The target is the KTSC domain-containing protein from Sphingomonas, possibly one domain of a longer chain: MHAHRPVSSLIEHLVYDEAARTLLVTFRAGRRYLYRDVPHATYDALVAAPSVGSYFNAAVRDRFECAPADGRRRYPLDERAA
The binder is a 91-residue helical minibinder, which began as: SSARVQRGIRGIQLLIKKGFSEKEIIDILIFLTGDEKIKETAKKLAESAMKGEISYELAEKFFESLSDSDFEFFIDALLPPEAEEYLRKNQ

Structure prediction before any mutation:
């Protein structure tokens, strides 16, 4: 499990799970998405990129299956995020 | 379309409500477009939105320039969670 908080206007937090090959992206406004089947090398490149947002847009956003990361009941989480 | 533009405007208003700065909103809008002409529109749109005076013409120019995929990404990933329900209901 690897975590990173980039200097970015768009992405607040990245959590990579090597065993699951998943990338959890938390966007600055509070939405979270789980990207599936992401190679570890792709995560490493994303973290090392000069612009994490630009690299995400080019190499991750439309390249891997994703779903909303709702690990908790949506309404209680939304209340806390407000 | 008019619905896309209205949803886009409300999305910007929600970002302002959540405390996003003018620069942060500019960065979000510019992220969605690669067109230099549209980047100037994004800046003007964010500036006018911070004053409470969102121009429909600026919003139309910006949001209609986006592909469906880019617009959906704006709505689904770059806005606060409450935007999902609010904008999905359309009224």
């Amino acid at each position: 499990m690897h975590a990173h908080r980039p200097v970015s206007s768009l992405i607040e937090h990245l959590v990579y799970d090597e065993a699951a090959r998943t990338l959890l992206v938390t966007f600055r406004a509070g939405r979270r998405y789980l990207y599936r089947d992401v190679p570890h090398a792709t995560y490493d490149a994303l973290v090392a990129a000069p612009s994490v947002g630009s690299y995400f847009n080019a190499a991750v956003r439309d390249r891997f299956e994703c779903a909303p990361a709702d690990g908790r009941r949506r309404y209680p989480l939304d209340e806390r995020a407000a | 379309s008019s619905a896309r533009v209205q949803r886009g405007i409300r999305g910007i208003q929600l970002l302002i409500k959540k405390g996003f700065s003018e620069k942060e909103i500019i960065d979000i809008l510019i992220f969605l477009t690669g067109d230099e002409k549209i980047k100037e529109t994004a800046k003007k749109l964010a500036e006018s939105a911070m004053k409470g005076e969102i121009s429909y013409e600026l919003a139309e120019k910006f949001f209609e320039s986006l592909s469906d995929s880019d617009f959906e990404f704006f709505i689904d990933a770059l806005l606060p969670p409450e935007a999902e329900e609010y904008l999905r209901k359309n009224q």

The starting design met the target mainly through helix 2, helix 5 and the start of helix 6. From helix 2, I28 and F31 lay against the target's L10, with F31 also touching G53 and N57, while E24 formed a salt bridge with R28 and D27 hydrogen-bonded to S9. From helix 5, F73 sat among F27, F56 and R61, with A77 and L78 also reaching F27. The target's face is thus a mixture: greasy patches around L10, F27 and F56, ringed by the arginines R28, R31 and R61. Structures and outcomes alike were computed, each effect being judged by comparing how a structure prediction model scored the interfaces; nothing was measured. Each trial altered the incumbent, the best design so far, and a variant replaced it only if predicted to be better.

The first trial made the substitution F73->R in the middle of helix 5. The binder's F73 lay against the target's F27, F56 and R61. The F73->R variant was predicted to be a far weaker binder than the incumbent, so the starting design stayed. The model could not place the variant reliably, and no new contacts can be read from it. The likely reason is that a charged side chain is a poor replacement for an aromatic ring between two target phenylalanines.

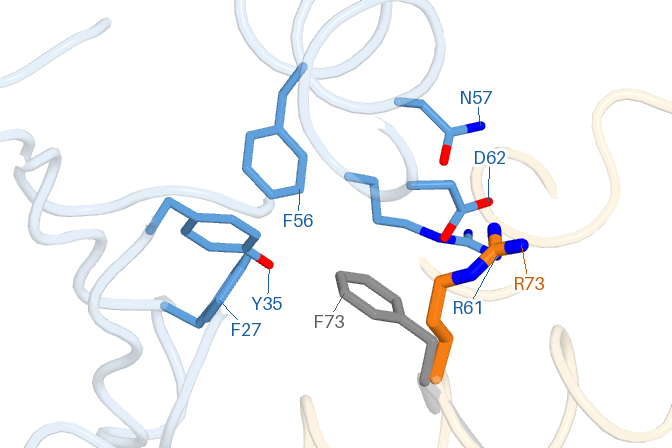
F73->R on the earlier design's pose, with the old side chain in gray, the new one in orange and target residues F27, Y35, F56, N57, R61 and D62 in blue. Here and below, any dashes link polar atoms that lie close in one sampled model; some don't hold up in repeat predictions, and the text doesn't count them.

The next trial paired F20->I, in the loop before helix 2, with E24->R, inside that helix. F20 touched the target's R28 and A29, and E24 held a salt bridge with R28. The double variant would bind the target worse, probably, and it was dropped. Neither new side chain settled into a dependable position. Arginine at 24 would put like charge near R28, which may have hurt, but the two substitutions came together and their shares cannot be separated.

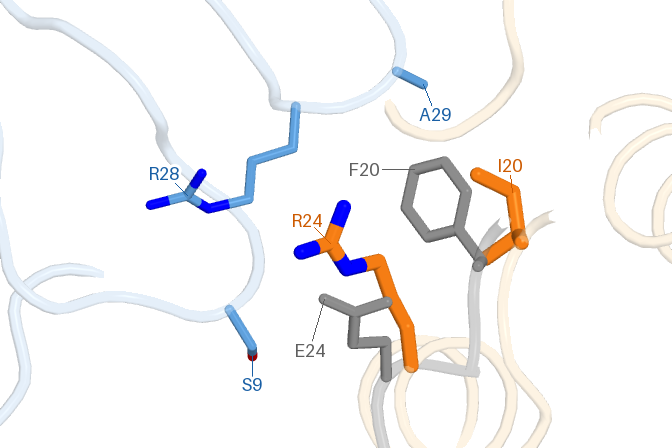
F20->I and E24->R beside target residues S9, R28 and A29.

The third trial combined S69->N, in helix 5, with E85->Q, in helix 6. S69 hydrogen-bonded to the target's R61, whereas E85 had no steady contact with the target. With S69->N and E85->Q, the binder was expected to bind more tightly than the incumbent, and both substitutions were carried forward. N69 now hydrogen-bonded to D62 instead of R61, and Q85 still touched nothing consistently. Asparagine's polar amide is a sensible partner for an acidic residue, so the new bond may have helped, though the pairing leaves the credit unassigned.

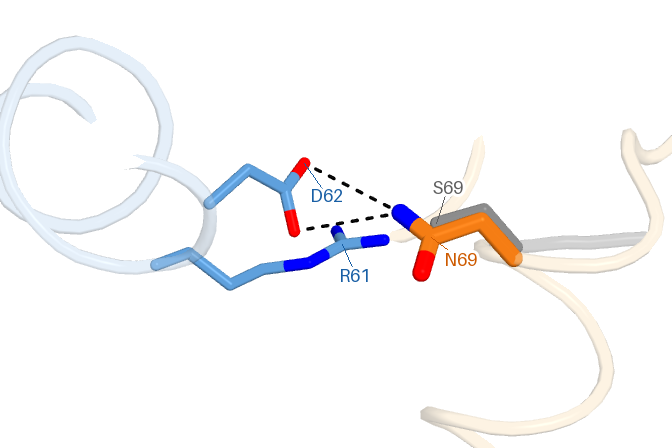
S69->N beside target residues R61 and D62.

The fourth trial returned to F73 with F73->W. The phenylalanine still touched F27, F56 and R61. The F73->W variant was predicted to be a weaker binder than the incumbent, and F73 was kept. Tryptophan held all three contacts and added a hydrogen bond to D62, but A77, further along the helix, lost its contact with Y33. Perhaps the larger ring fitted less comfortably and disturbed its surroundings.

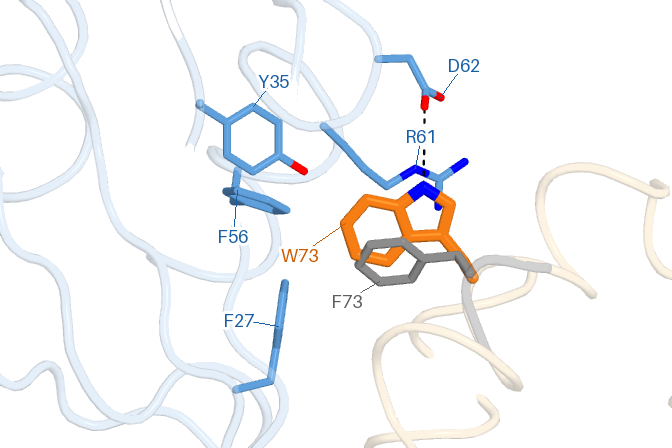
F73->W beside target residues F27, Y35, F56, R61 and D62.

The same position then received F73->H, again replacing the ring that met F27, F56 and R61. The F73->H variant would bind the target far worse, probably, and the incumbent was unchanged. The histidine had no trustworthy placement. It is aromatic but more polar than phenylalanine, which may suit it poorly to a pocket lined by F27 and F56.

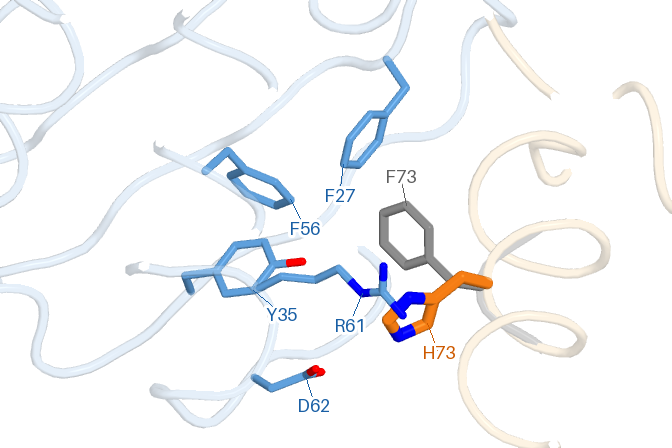
F73->H on the earlier design's pose, with target residues F27, Y35, F56, R61 and D62.

Next came D76->S, near the end of helix 5. D76 used its backbone, not its side chain, to hydrogen-bond to the target's R31 and Y33. With D76->S, the binder was expected to bind less tightly than the incumbent, so the aspartate stayed. The backbone bonds survived, and L79 and P80 even gained backbone hydrogen bonds to R31. The contacts therefore do not explain the result; loss of a negative charge near R31 is one possibility.

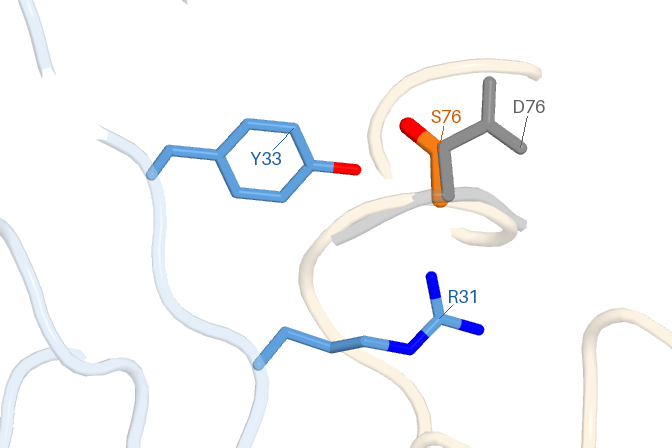
D76->S beside target residues R31 and Y33.

Attention moved to helix 2 with F31->L. The phenylalanine touched L10, G53 and N57. The F31->L variant was predicted to be a stronger binder than the incumbent, and it became the new one. L31 kept L10 and N57, gave up G53, and gained a hydrogen bond from its backbone to N57. A smaller, still greasy side chain may simply fit better against L10.

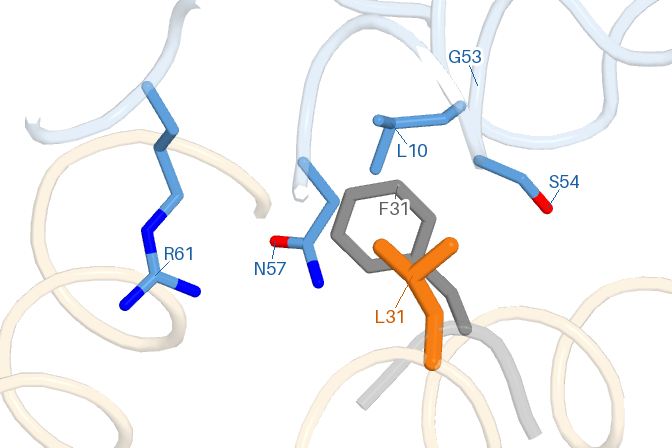
F31->L beside target residues L10, G53, S54, N57 and R61.

In helix 6, the trial was E84->K. The glutamate formed a salt bridge with the target's R31. The E84->K variant would bind the target far worse, probably, and E84 was retained. No reliable position emerged for the lysine. Reversing the charge swaps attraction to R31 for repulsion, which is the likeliest cause.

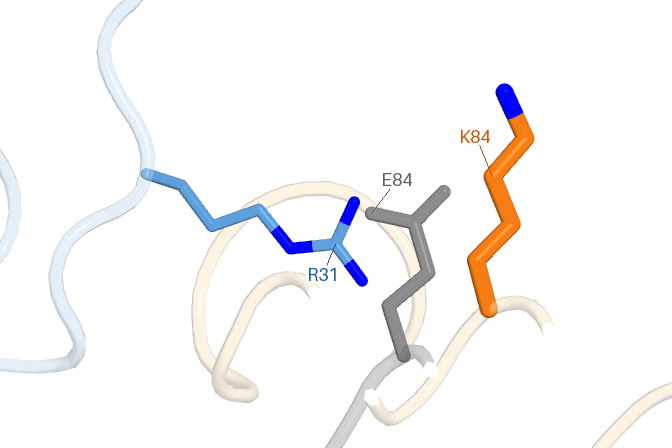
E84->K beside target residue R31.

A77->L followed, in helix 5. The small alanine rested against F27 and Y33. With A77->L, the binder was expected to bind far less tightly than the incumbent, so the alanine remained. The model gave no dependable arrangement for L77. Both residues are nonpolar, so size is the probable problem: there may be little room for a bulkier side chain where alanine sat close to the target.

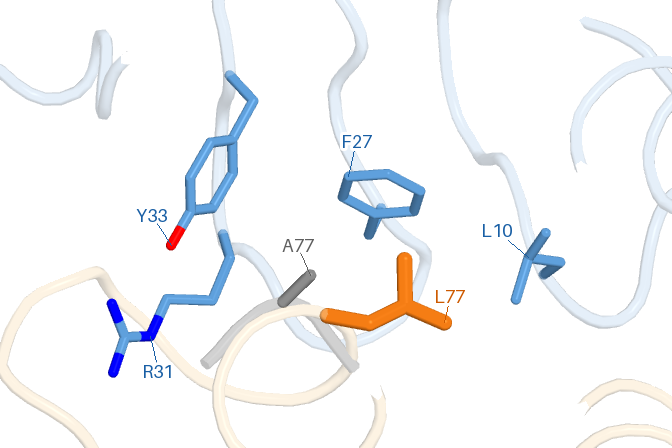
A77->L on the earlier design's pose, with target residues L10, F27, R31 and Y33.

The following trial joined E24->K, in helix 2, to F73->H, in helix 5. By now E24 touched S9 as well as forming its salt bridge with R28, and F73 kept its place against F27, F56 and R61. The double variant was predicted to be a far weaker binder than the incumbent, and neither substitution was kept. Neither new residue was placed with any certainty. F73->H had already done badly alone, so it may account for much of this result; lysine near R28 could have added repulsion, but its own effect is not isolated.

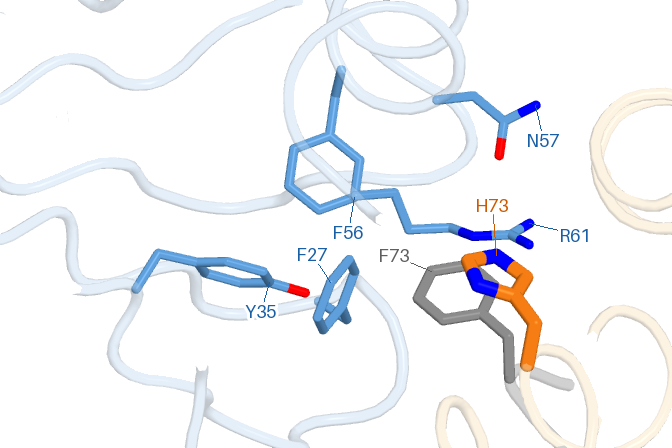
The F73->H part of the double variant on the earlier design's pose, with target residues F27, Y35, F56, N57 and R61.

Two neighbors in helix 5 changed next, D70->A and F73->K. D70 formed a salt bridge with the target's R61, and F73 made its usual contacts with F27, F56 and R61. The double variant would bind the target far worse, probably, and the incumbent stood. The model was unsure where either new side chain would go. The pair removed a negative charge facing R61 and put a positive one where the ring had been, and either change could plausibly do harm.

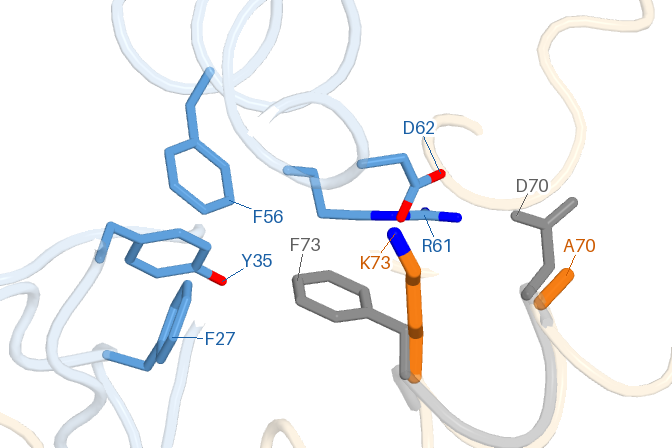
D70->A and F73->K on the earlier design's pose, with target residues F27, Y35, F56, R61 and D62.

D70 was then altered alone, with D70->Y. The aspartate's contact was again its salt bridge with R61. With D70->Y, the binder was expected to bind far less tightly than the incumbent, and D70 was kept. No firm contacts could be assigned to the tyrosine. It is bulky and carries no negative charge to pair with R61, which is probably why it failed to substitute for aspartate.

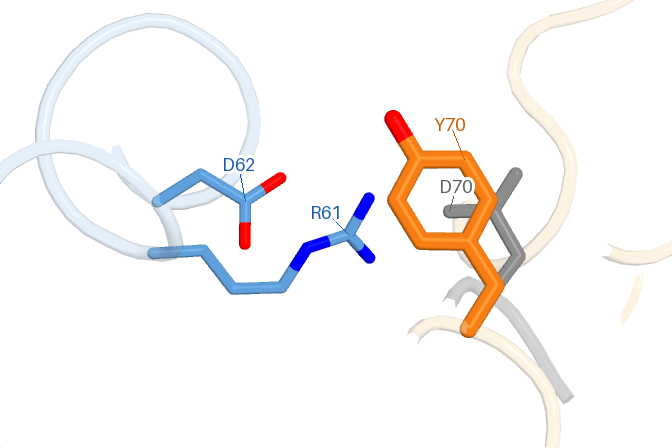
D70->Y beside target residues R61 and D62.

The loop before helix 2 came up again with F20->D. F20 lay against R28 and A29. The F20->D variant was predicted to be a far weaker binder than the incumbent, so the phenylalanine stayed. D20 did form a salt bridge with R28, yet P80 lost its contact with A29 and P81 lost G30. The new charge pairing apparently did not repay the loss of the greasy contacts here.

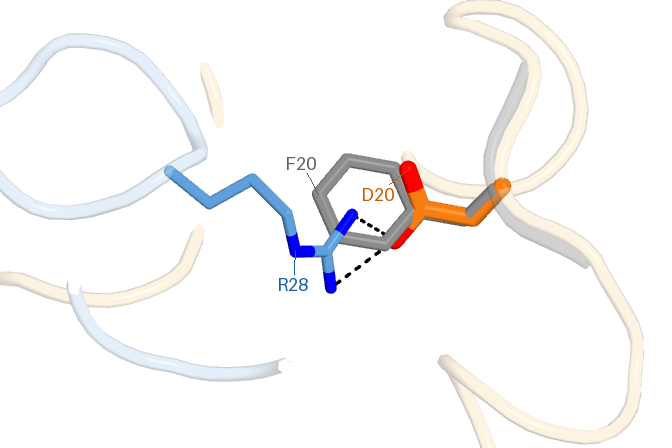
F20->D beside target residue R28, with the old binder laid onto the new pose.

Position 73 was tried once more, with F73->D. As before, the ring touched F27, F56 and R61. The F73->D variant would bind the target far worse, probably, and F73 remained. The aspartate had no convincing placement. A negative charge might have been expected to welcome R61, so the poor result suggests that the greasy contact with F27 and F56 matters more here than charge.

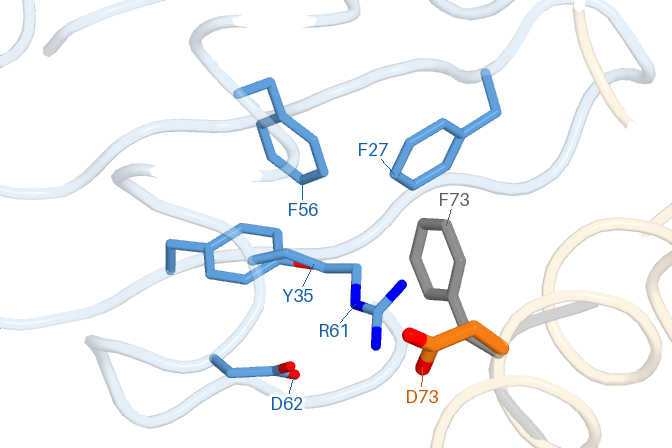
F73->D on the earlier design's pose, with target residues F27, Y35, F56, R61 and D62.

Another double variant combined L78->E, at the end of helix 5, with P81->V, at the start of helix 6. L78 touched L10 and F27, while P81 touched G30 and R31. With L78->E and P81->V, the binder was expected to bind far less tightly than the incumbent, and both were discarded. Neither replacement was positioned reliably. A charged glutamate is badly matched to L10 and F27, but the part played by valine cannot be told apart.

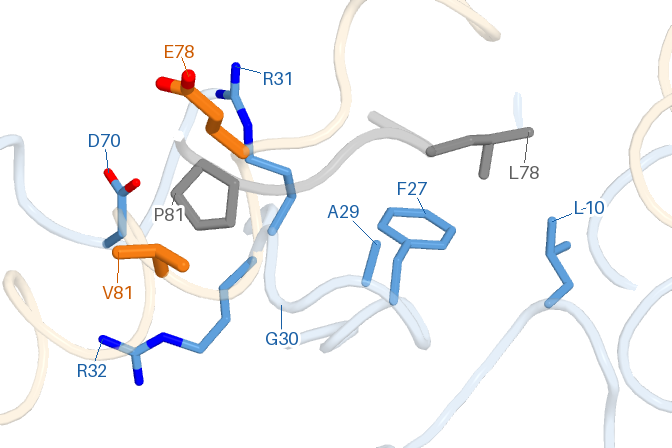
L78->E and P81->V on the earlier design's pose, with target residues L10, F27, A29, G30, R31, R32 and D70.

Helix 2 was revisited with L31->I. The leucine touched L10 and N57 and hydrogen-bonded to N57 through its backbone. The L31->I variant was predicted to be a stronger binder than the incumbent, and I31 was carried forward. It kept those contacts and the backbone bond, and also reached G53 and S54; nearby, I28 now touched S9. The two side chains are equal in size, so the isoleucine's different branching may let it cover more of this surface.

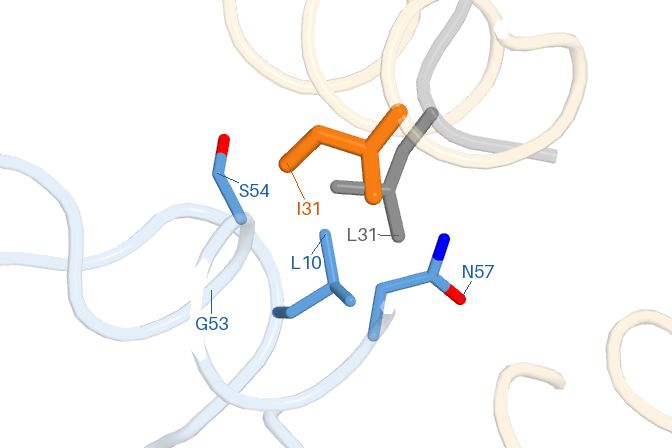
L31->I beside target residues L10, G53, S54 and N57.

The last trial was P81->M, in helix 6. The proline touched G30 and R31. The P81->M variant would bind the target far worse, probably, and P81 stayed. M81 kept R31 but lost G30, and contacts disappeared well away from it: I28 and I31 both lost L10, and N69 lost its hydrogen bond to D62. The longer, more flexible methionine may not have held the binder in the same position.

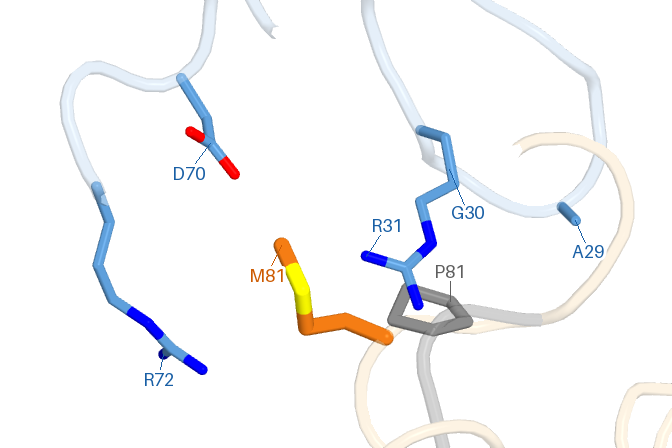
P81->M beside target residues A29, G30, R31, D70 and R72.

The overall best was therefore the design carrying F31->I, S69->N and E85->Q, predicted to be far better than the start: SSARVQRGIRGIQLLIKKGFSEKEIIDILIILTGDEKIKETAKKLAESAMKGEISYELAEKFFESLSDNDFEFFIDALLPPEAEQYLRKNQ

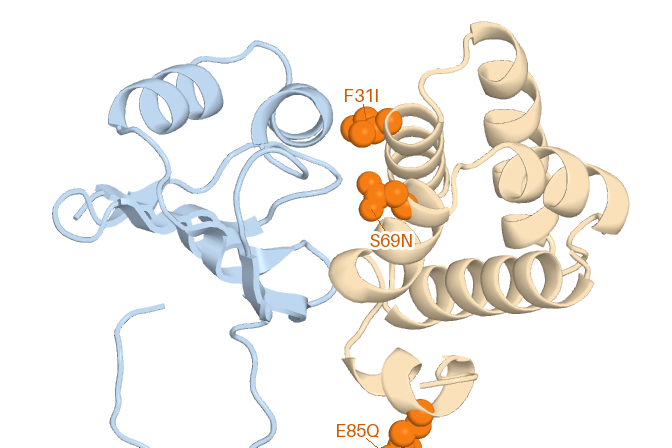
The whole final complex, with the target in pale blue, the binder in pale orange and the side chains that differ from the start as orange spheres.

What the predictions favor on this target is a greasy core held in place by acidic residues. Position 73 wants phenylalanine: R, H and D alone were all far worse, and even W, which kept the contacts, was worse. Position 31 wants a compact, greasy side chain against L10 and N57, with I favored over L and L over F. Position 77 wants something small beside F27 and Y33. At 20, a phenylalanine against R28 and A29 is favored over aspartate; isoleucine was tried only alongside another substitution.

Around that core, the arginines call for negative charge. D70 faces R61, and E84 paired with R31 at first and with R72 in the final model; replacing either alone was far worse. E24 faces R28, but its positive replacements were tried only in company, so that lesson is softer. D76 is also favored over serine, for reasons the contacts leave open. Asparagine at 69, facing D62, looks promising, though it arrived with E85->Q. Proline at 81 is worth keeping, since methionine was far worse, while the case for L78 rests on a double variant. The things to avoid are charge or added polarity in the pocket at F27 and F56, bulk at 77, and positive charge facing the target's arginines.